Editing a minibinder against a Histomonas meleagridis nuclear transport factor 2 family protein

Target sequence: MEAKQDEAAVAKFYDEMYQHMINKDMNALSNMMTDNFYLIHLTGKKELKNEFLQSIENGSLNYYSYSDTDLSVTVNGEKATLTGKSIVSAAVYGGEKKPWKLQLDIDLEKINGQWLMTTMHGSIFE

Starting binder, 80 residues: MLTFEEEIGRLISEFIEAYARLIPRDPDEAEAEFVDEFFAALREGDADKAEEVIRKVPDPKARRLMEKALERMKEIKARQ

The predicted pose of the binder on its target:
Amino acid sequence: MEAKQDEAAVAKFYDEMYQHMINKDMNALSNMMTDNFYLIHLTGKKELKNEFLQSIENGSLNYYSYSDTDLSVTVNGEKATLTGKSIVSAAVYGGEKKPWKLQLDIDLEKINGQWLMTTMHGSIFE
Amino acid sequence: MLTFEEEIGRLISEFIEAYARLIPRDPDEAEAEFVDEFFAALREGDADKAEEVIRKVPDPKARRLMEKALERMKEIKARQ
């Protein structure tokens, strides 16, 4: 019962994250992340929490829509992992807007009853 | 007819798609900086700068991919 509720909450987290990235709601997105959050981009670039938020806000990363999601969630107590494979319309690092077969591997911790992402790793799926 | 900027944007996107499949899961941060320098050189149409960046890259598969992108940039530039 509790594990299924946590799995549902973590699955909902994925959609909310993308909505905030698309809408550039940086306050909402920030509240989904730990202070020590970092991400590894498709190019291998590591961005800390504030660098990632700034990249979306300044247009270095632009997200337009996502669809066709295959989501895998594993919850172990107060920790979780999320693998989301989606077709994401995005323009990245001076590139053109195009659909990407984007895989996100996200680690999460439950802190004060709230799931927050601690790391994110972007890759391209086949 | 696409502008230089539009063609380079397309080239960068194609490069990223191929490059992302080559790199390890936890790549060296210095290697990521080479890619940023490489993109800047492509956007500027600066072949000498791009060649300098390619020489710094230790992985031969990454170097070959960058060399192909550089040749593509030269072709785009020549048509402008």

The target site includes a stretch around Leu42, Thr43 and Gly44, a loop from Tyr93 to Glu96, and strand residues such as Lys98, Trp100, His121 and Ile124. The binder meets it with helices 1 and 2 and the loop between them. All structures and binding outcomes here come from computation, not experiment. Each candidate is made from and compared with the baseline, the best design so far.

1. What does S13M/I23H do? Binder Ser13 in helix 1 hydrogen-bonds to target Glu96's backbone and touches Trp100, while binder loop residue Ile23 rests on target Thr43. Prediction: affinity decreases, and the baseline stays. Met13 spreads over target Val92, Gly95, Lys98 and Trp100 without the hydrogen bond, and His23 has no lasting partner. Position 13 may prefer a small side chain, though either edit could be responsible.

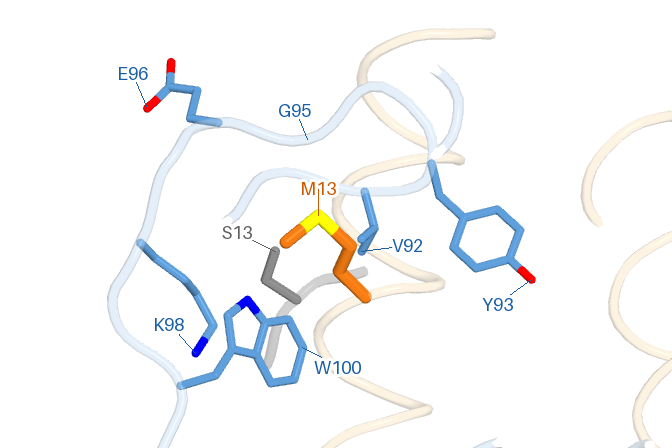
S13M near target Val92, Glu96 and Trp100, with the old side chain gray, the new one orange and target residues blue. Throughout, dashed lines are the polar contacts of just the one model drawn; the text goes by what most predictions agree on, which may be fewer bonds.

2. How does I12S/A20I fare? In helix 1, Ile12 lies against target Gly95, and Ala20 against target Leu42 and Ile124. Prediction: affinity decreases sharply, so neither edit is kept. The binder cannot be placed reliably, leaving no contacts to interpret. Branched isoleucine may overfill the space that alanine occupies, or serine may offer too little surface.

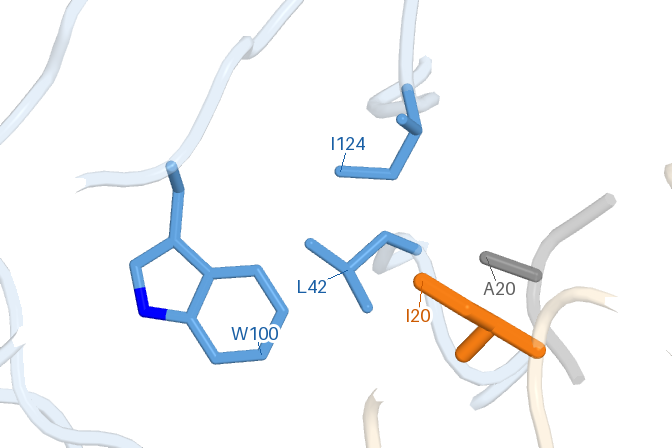
A20I beside target Leu42, Trp100 and Ile124.

3. What follows from R25V/E29H? Binder loop residue Arg25 forms a salt bridge with target Asp105 and a backbone hydrogen bond to His121; Glu29 in helix 2 pairs with target Lys46. Prediction: affinity is essentially unchanged, as is the baseline. Val25 only grazes target Ile40, His41, Leu42 and Gly44, and His29 disengages. Both salt bridges appear dispensable, perhaps because water competes for the charges.

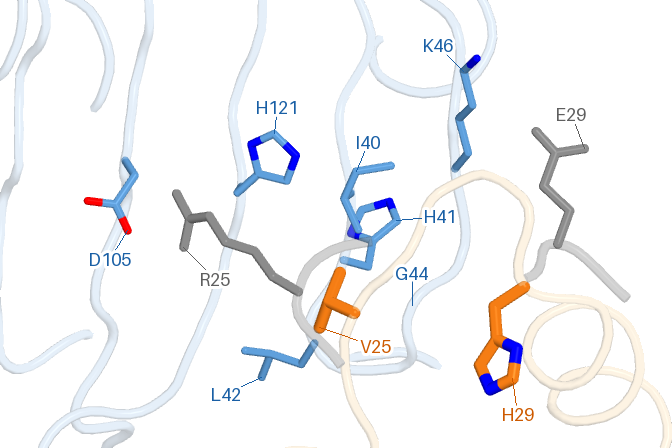
R25V/E29H with target Leu42, Lys46, Asp105 and His121.

4. What happens with I12Q/R21K? On helix 1, Ile12 touches target Gly95 and Arg21 pairs with target Glu126. Prediction: affinity holds about level, and the baseline stands. Gln12 contacts target Tyr93, while Lys21 keeps the salt bridge and reaches target Ile124, so lysine seems an adequate substitute. Binder Ser13 loses its hydrogen bond with no evident net cost.

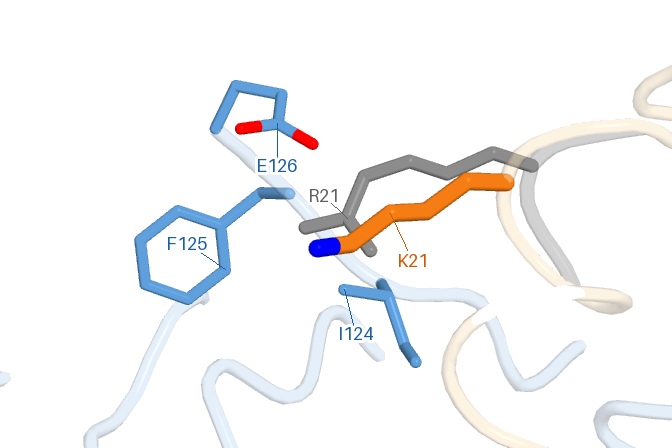
R21K near target Ile124, Phe125 and Glu126.

5. Where does R10E/I12Y lead? In helix 1, Arg10 forms a salt bridge with target Glu96, and Ile12 meets target Gly95. Prediction: affinity decreases, and the candidate is dropped. Tyr12 lies against target Val92 and Tyr93, but Glu10 puts a negative charge close to Glu96. Repulsion is the likeliest cause, although it is not tested alone.

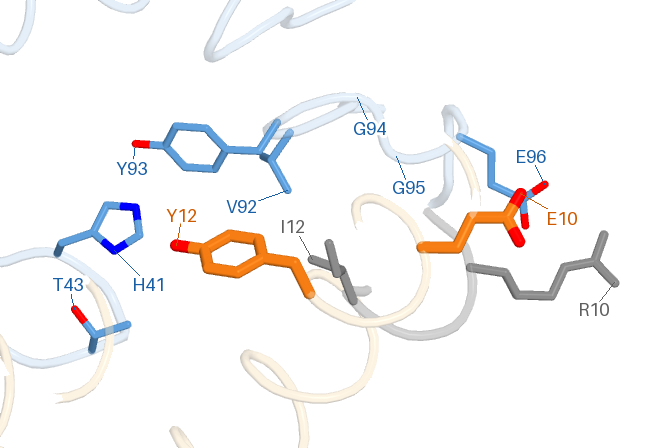
R10E/I12Y with target Val92, Tyr93, Gly95 and Glu96.

6. What is the effect of S13L/E29L? Binder Ser13 contacts target Glu96 and Trp100, and binder Glu29 pairs with target Lys46. Prediction: a large decrease in affinity leaves the baseline in place. Leu13 touches Trp100 but cannot supply the hydrogen bond, and Leu29 finds no stable partner. Candidates 3 and 4 each tolerate losing one of these polar contacts, so leucine's bulk at position 13 is a plausible culprit.

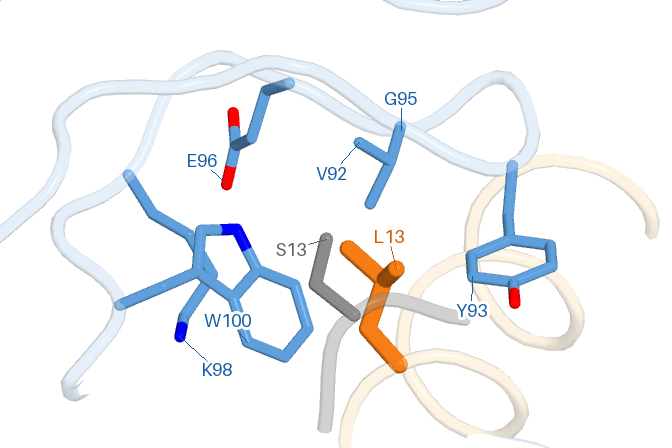
S13L beside target Glu96, Lys98 and Trp100.

7. How does G9A/A32P compare? Gly9 in helix 1 shares a backbone hydrogen bond with target Glu96; Ala32 in helix 2 touches target Gly44 and Lys45. Prediction: affinity barely moves, and the edits are set aside. Ala9 keeps the bond and adds packing against target Gly95 and Glu96, while Pro32 loses contact. A gain and a loss may cancel.

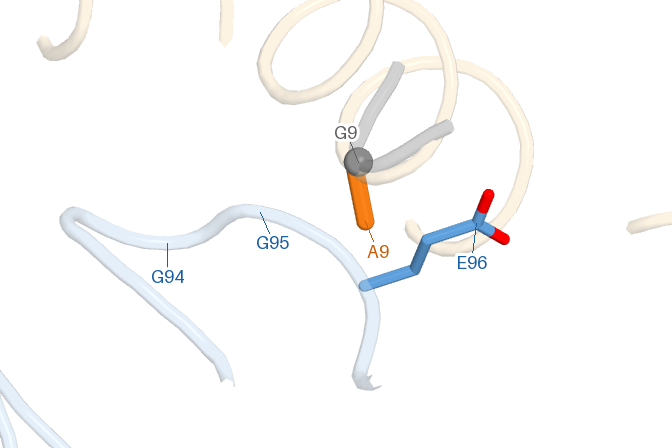
G9A against target Gly94, Gly95 and Glu96.

8. What comes of G9A/A47V? Binder Gly9 bonds to target Glu96's backbone, whereas Ala47 in helix 3 has no persistent target contact. Prediction: affinity increases, and both edits enter the baseline. Ala9 again adds packing against target Gly95 and Glu96, and Val47 stays off the interface. The added methyl group probably fits the glycine-rich loop well, though an indirect contribution from Val47 remains possible.

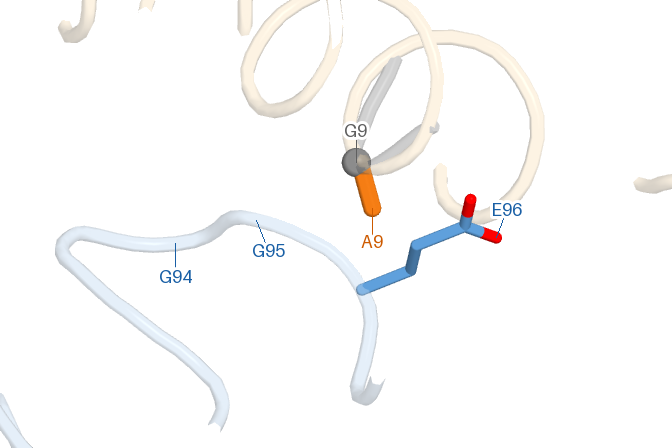
G9A beside target Gly94, Gly95 and Glu96.

9. What does V35A/P58K change? Val35 in helix 2 rests on target Thr43, and binder loop residue Pro58 has no regular target partner. Prediction: affinity increases, making this the baseline. Neither new residue engages the target steadily. Binder Glu17 gains contact with target Trp100, while binder Ile16 loses target Leu42 and Thr43. These shifts do not readily explain the gain.

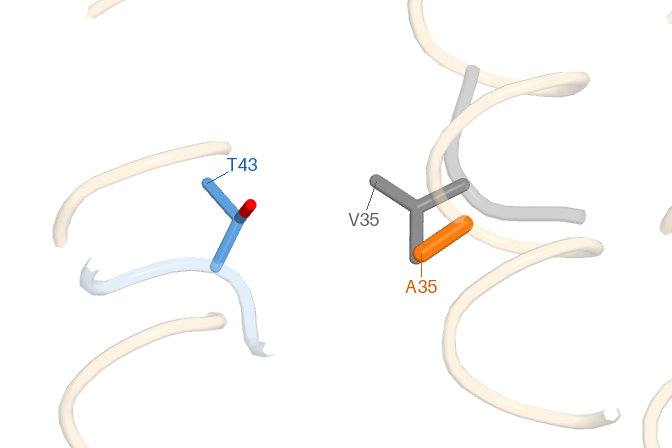
V35A near target Thr43.

10. How does Y19R/R43N turn out? Tyr19 in helix 1 leans on target Thr43; in this baseline, Arg43 in helix 2 hydrogen-bonds to target Tyr93's backbone and touches Gly94. Prediction: affinity decreases steeply, and the baseline is retained. Arg19 touches Thr43 and bonds to its backbone, but Asn43 disengages, and binder Ile23, Arg25 and Asp36 lose contacts. A charge replacing the aromatic ring may unsettle this patch.

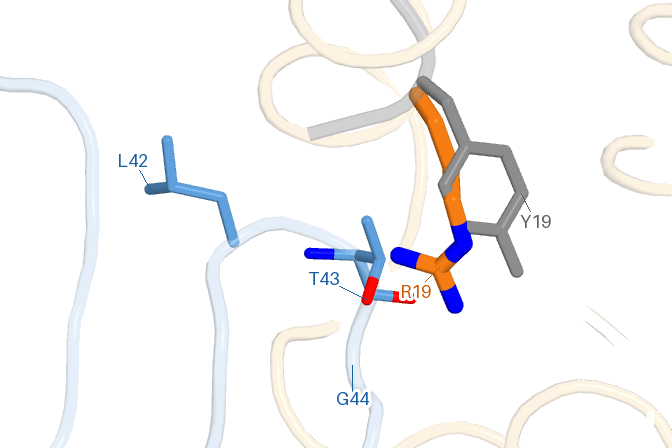
Y19R with target Leu42, Thr43 and Gly44.

11. What results from A40K/R79A? Neither Ala40 in helix 2 nor Arg79 in helix 4 consistently touches the target. Prediction: affinity stays much the same, so nothing is carried forward. Ala79 remains off the interface, and Lys40 approaches the like charge of target Lys45. Two flexible lysines can presumably avoid serious repulsion.

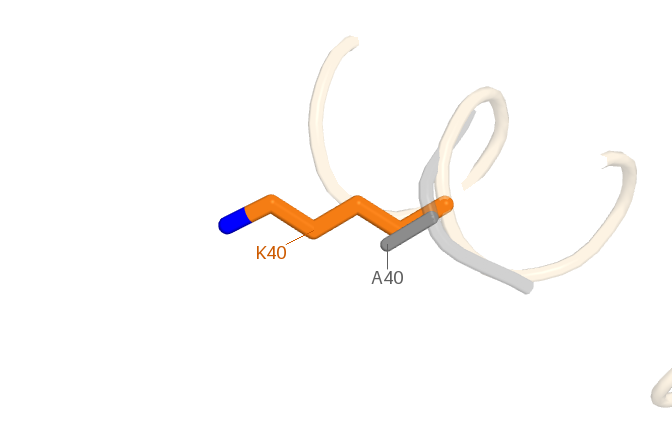
A40K, with no target residue near enough to draw.

12. What does R21Q/A32L bring? Binder Arg21 now touches target Ile124 as well as pairing with Glu126, and binder Ala32 sits on target Gly44. Prediction: affinity decreases, and both edits are discarded. Gln21 loses the salt bridge and only brushes Ile124, while Leu32 still meets Gly44. Either the missing positive charge or extra bulk against the target backbone could account for this.

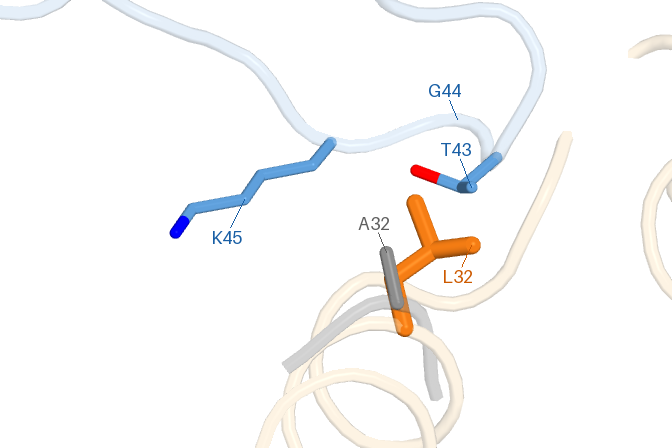
A32L near target Thr43, Gly44 and Lys45.

13. How does F39I/R43N perform? In helix 2, Phe39 lies against target Thr43 and Tyr93, and Arg43 contacts target Tyr93 and Gly94. Prediction: an increase in affinity makes this candidate the baseline. Ile39 only skims Thr43 and Tyr93, while Asn43 keeps the hydrogen bond to Tyr93's backbone. Smaller side chains may seat the helix better, though neither edit is isolated. The result also casts suspicion on Y19R in candidate 10.

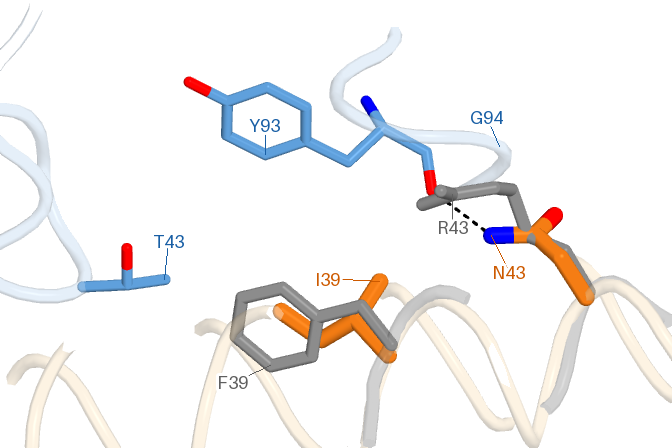
F39I/R43N with target Thr43, Tyr93 and Gly94.

14. What happens under Y19L/I39K? Binder Tyr19 rests on target Thr43, and binder Ile39 lightly contacts target Thr43 and Tyr93. Prediction: affinity decreases greatly, and the baseline holds. The binder adopts a different pose, with Leu19 out of contact and Lys39 touching Thr43 and bonding to target Leu42's backbone. Losing tyrosine again looks costly, although the new charge could also drive the shift.

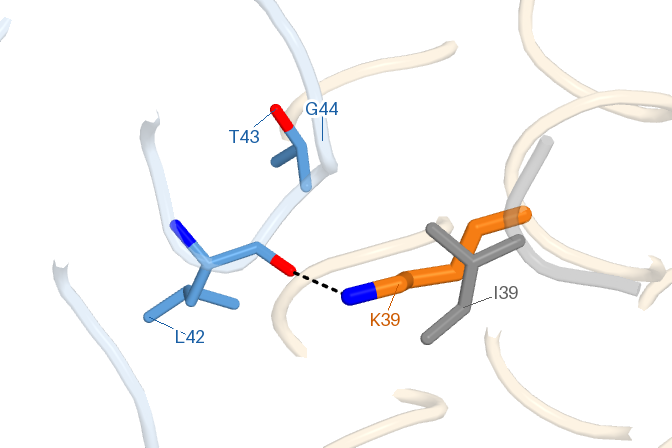
I39K near target Leu42, Thr43 and Gly44, with the old binder overlaid on the new pose.

15. Where does R21K/R25Y leave the design? Binder Arg21 engages target Ile124 and Glu126, and binder Arg25 engages target Asp105 and His121. Prediction: affinity is roughly equal, so the baseline continues. Both salt bridges disappear, but Lys21 still touches Ile124, and Tyr25 keeps the His121 contacts while adding a hydrogen bond. Neither bridge seems essential.

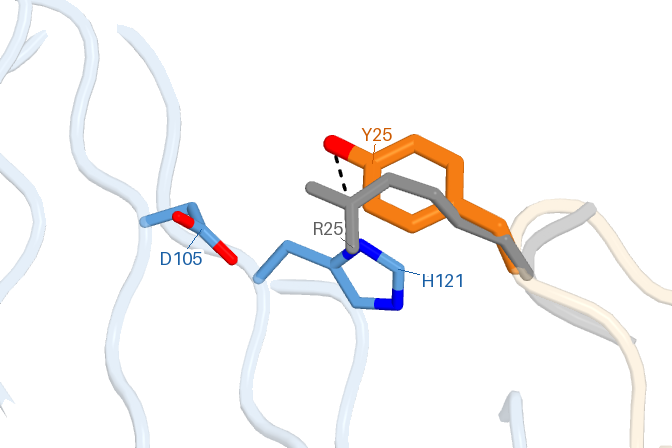
R25Y beside target Asp105 and His121.

16. What does I23V/R25Y yield? In the binder loop, Ile23 touches target Thr43, and Arg25 contacts target Asp105 and His121. Prediction: affinity shows no clear change, and the edits are not adopted. Val23 still meets Thr43, and Tyr25 rests on His121, here without hydrogen bonds. This loop appears to tolerate varied side chains.

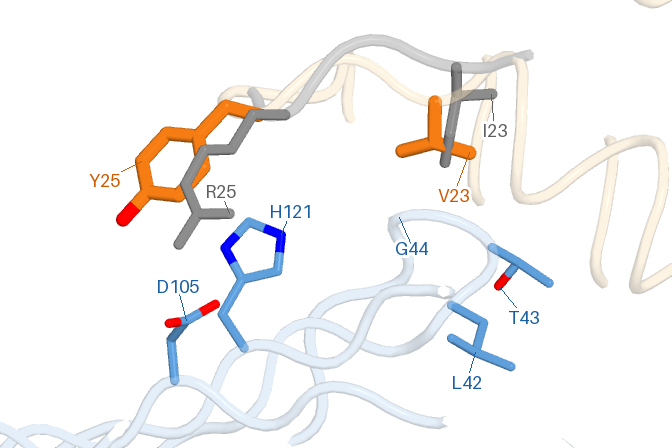
I23V/R25Y with target Thr43, Asp105 and His121.

The best design is candidate 13, carrying G9A/V35A/F39I/R43N/A47V/P58K. Its predicted affinity increases greatly over the start, and its interface is modelled with confidence.

Final binder: MLTFEEEIARLISEFIEAYARLIPRDPDEAEAEFADEFIAALNEGDVDKAEEVIRKVKDPKARRLMEKALERMKEIKARQ

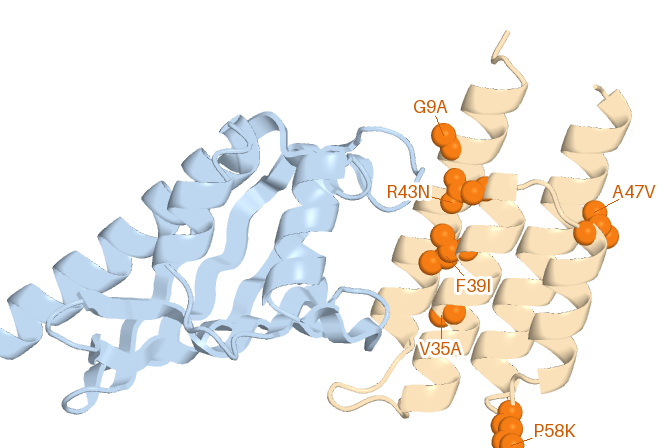
The whole final complex, with the target pale blue, the binder pale orange and side chains that differ from the start as orange spheres.

The predictions favor an interface carried by binder helix 1. Small residues suit its close approaches: Ala9 at target Gly95, Ser13 at target Glu96, and Ala20 at target Leu42 and Ile124. Binder Ile12 and Ile16 supply nonpolar packing around the target's glycine-rich loop, and aromatic Tyr19 covers target Thr43. Binder Arg10, Glu17 and Arg21 complement target Glu96, Lys98 and Glu126, respectively, with lysine also tolerated at 21. On helix 2, the favored design has compact residues at 32 and 35, isoleucine at 39, Asp36 pairing with target Lys45, and Asn43 bonding to target Tyr93's backbone. Binder positions 25 and 29 appear more permissive.

Because the edits come in pairs, individual causes remain inferences. With that caution, the predictions favor avoiding bulk at binder positions 13, 20 and 32, a negative charge at 10, loss of the positive charge at 21, lysine at 39, and replacement of Tyr19.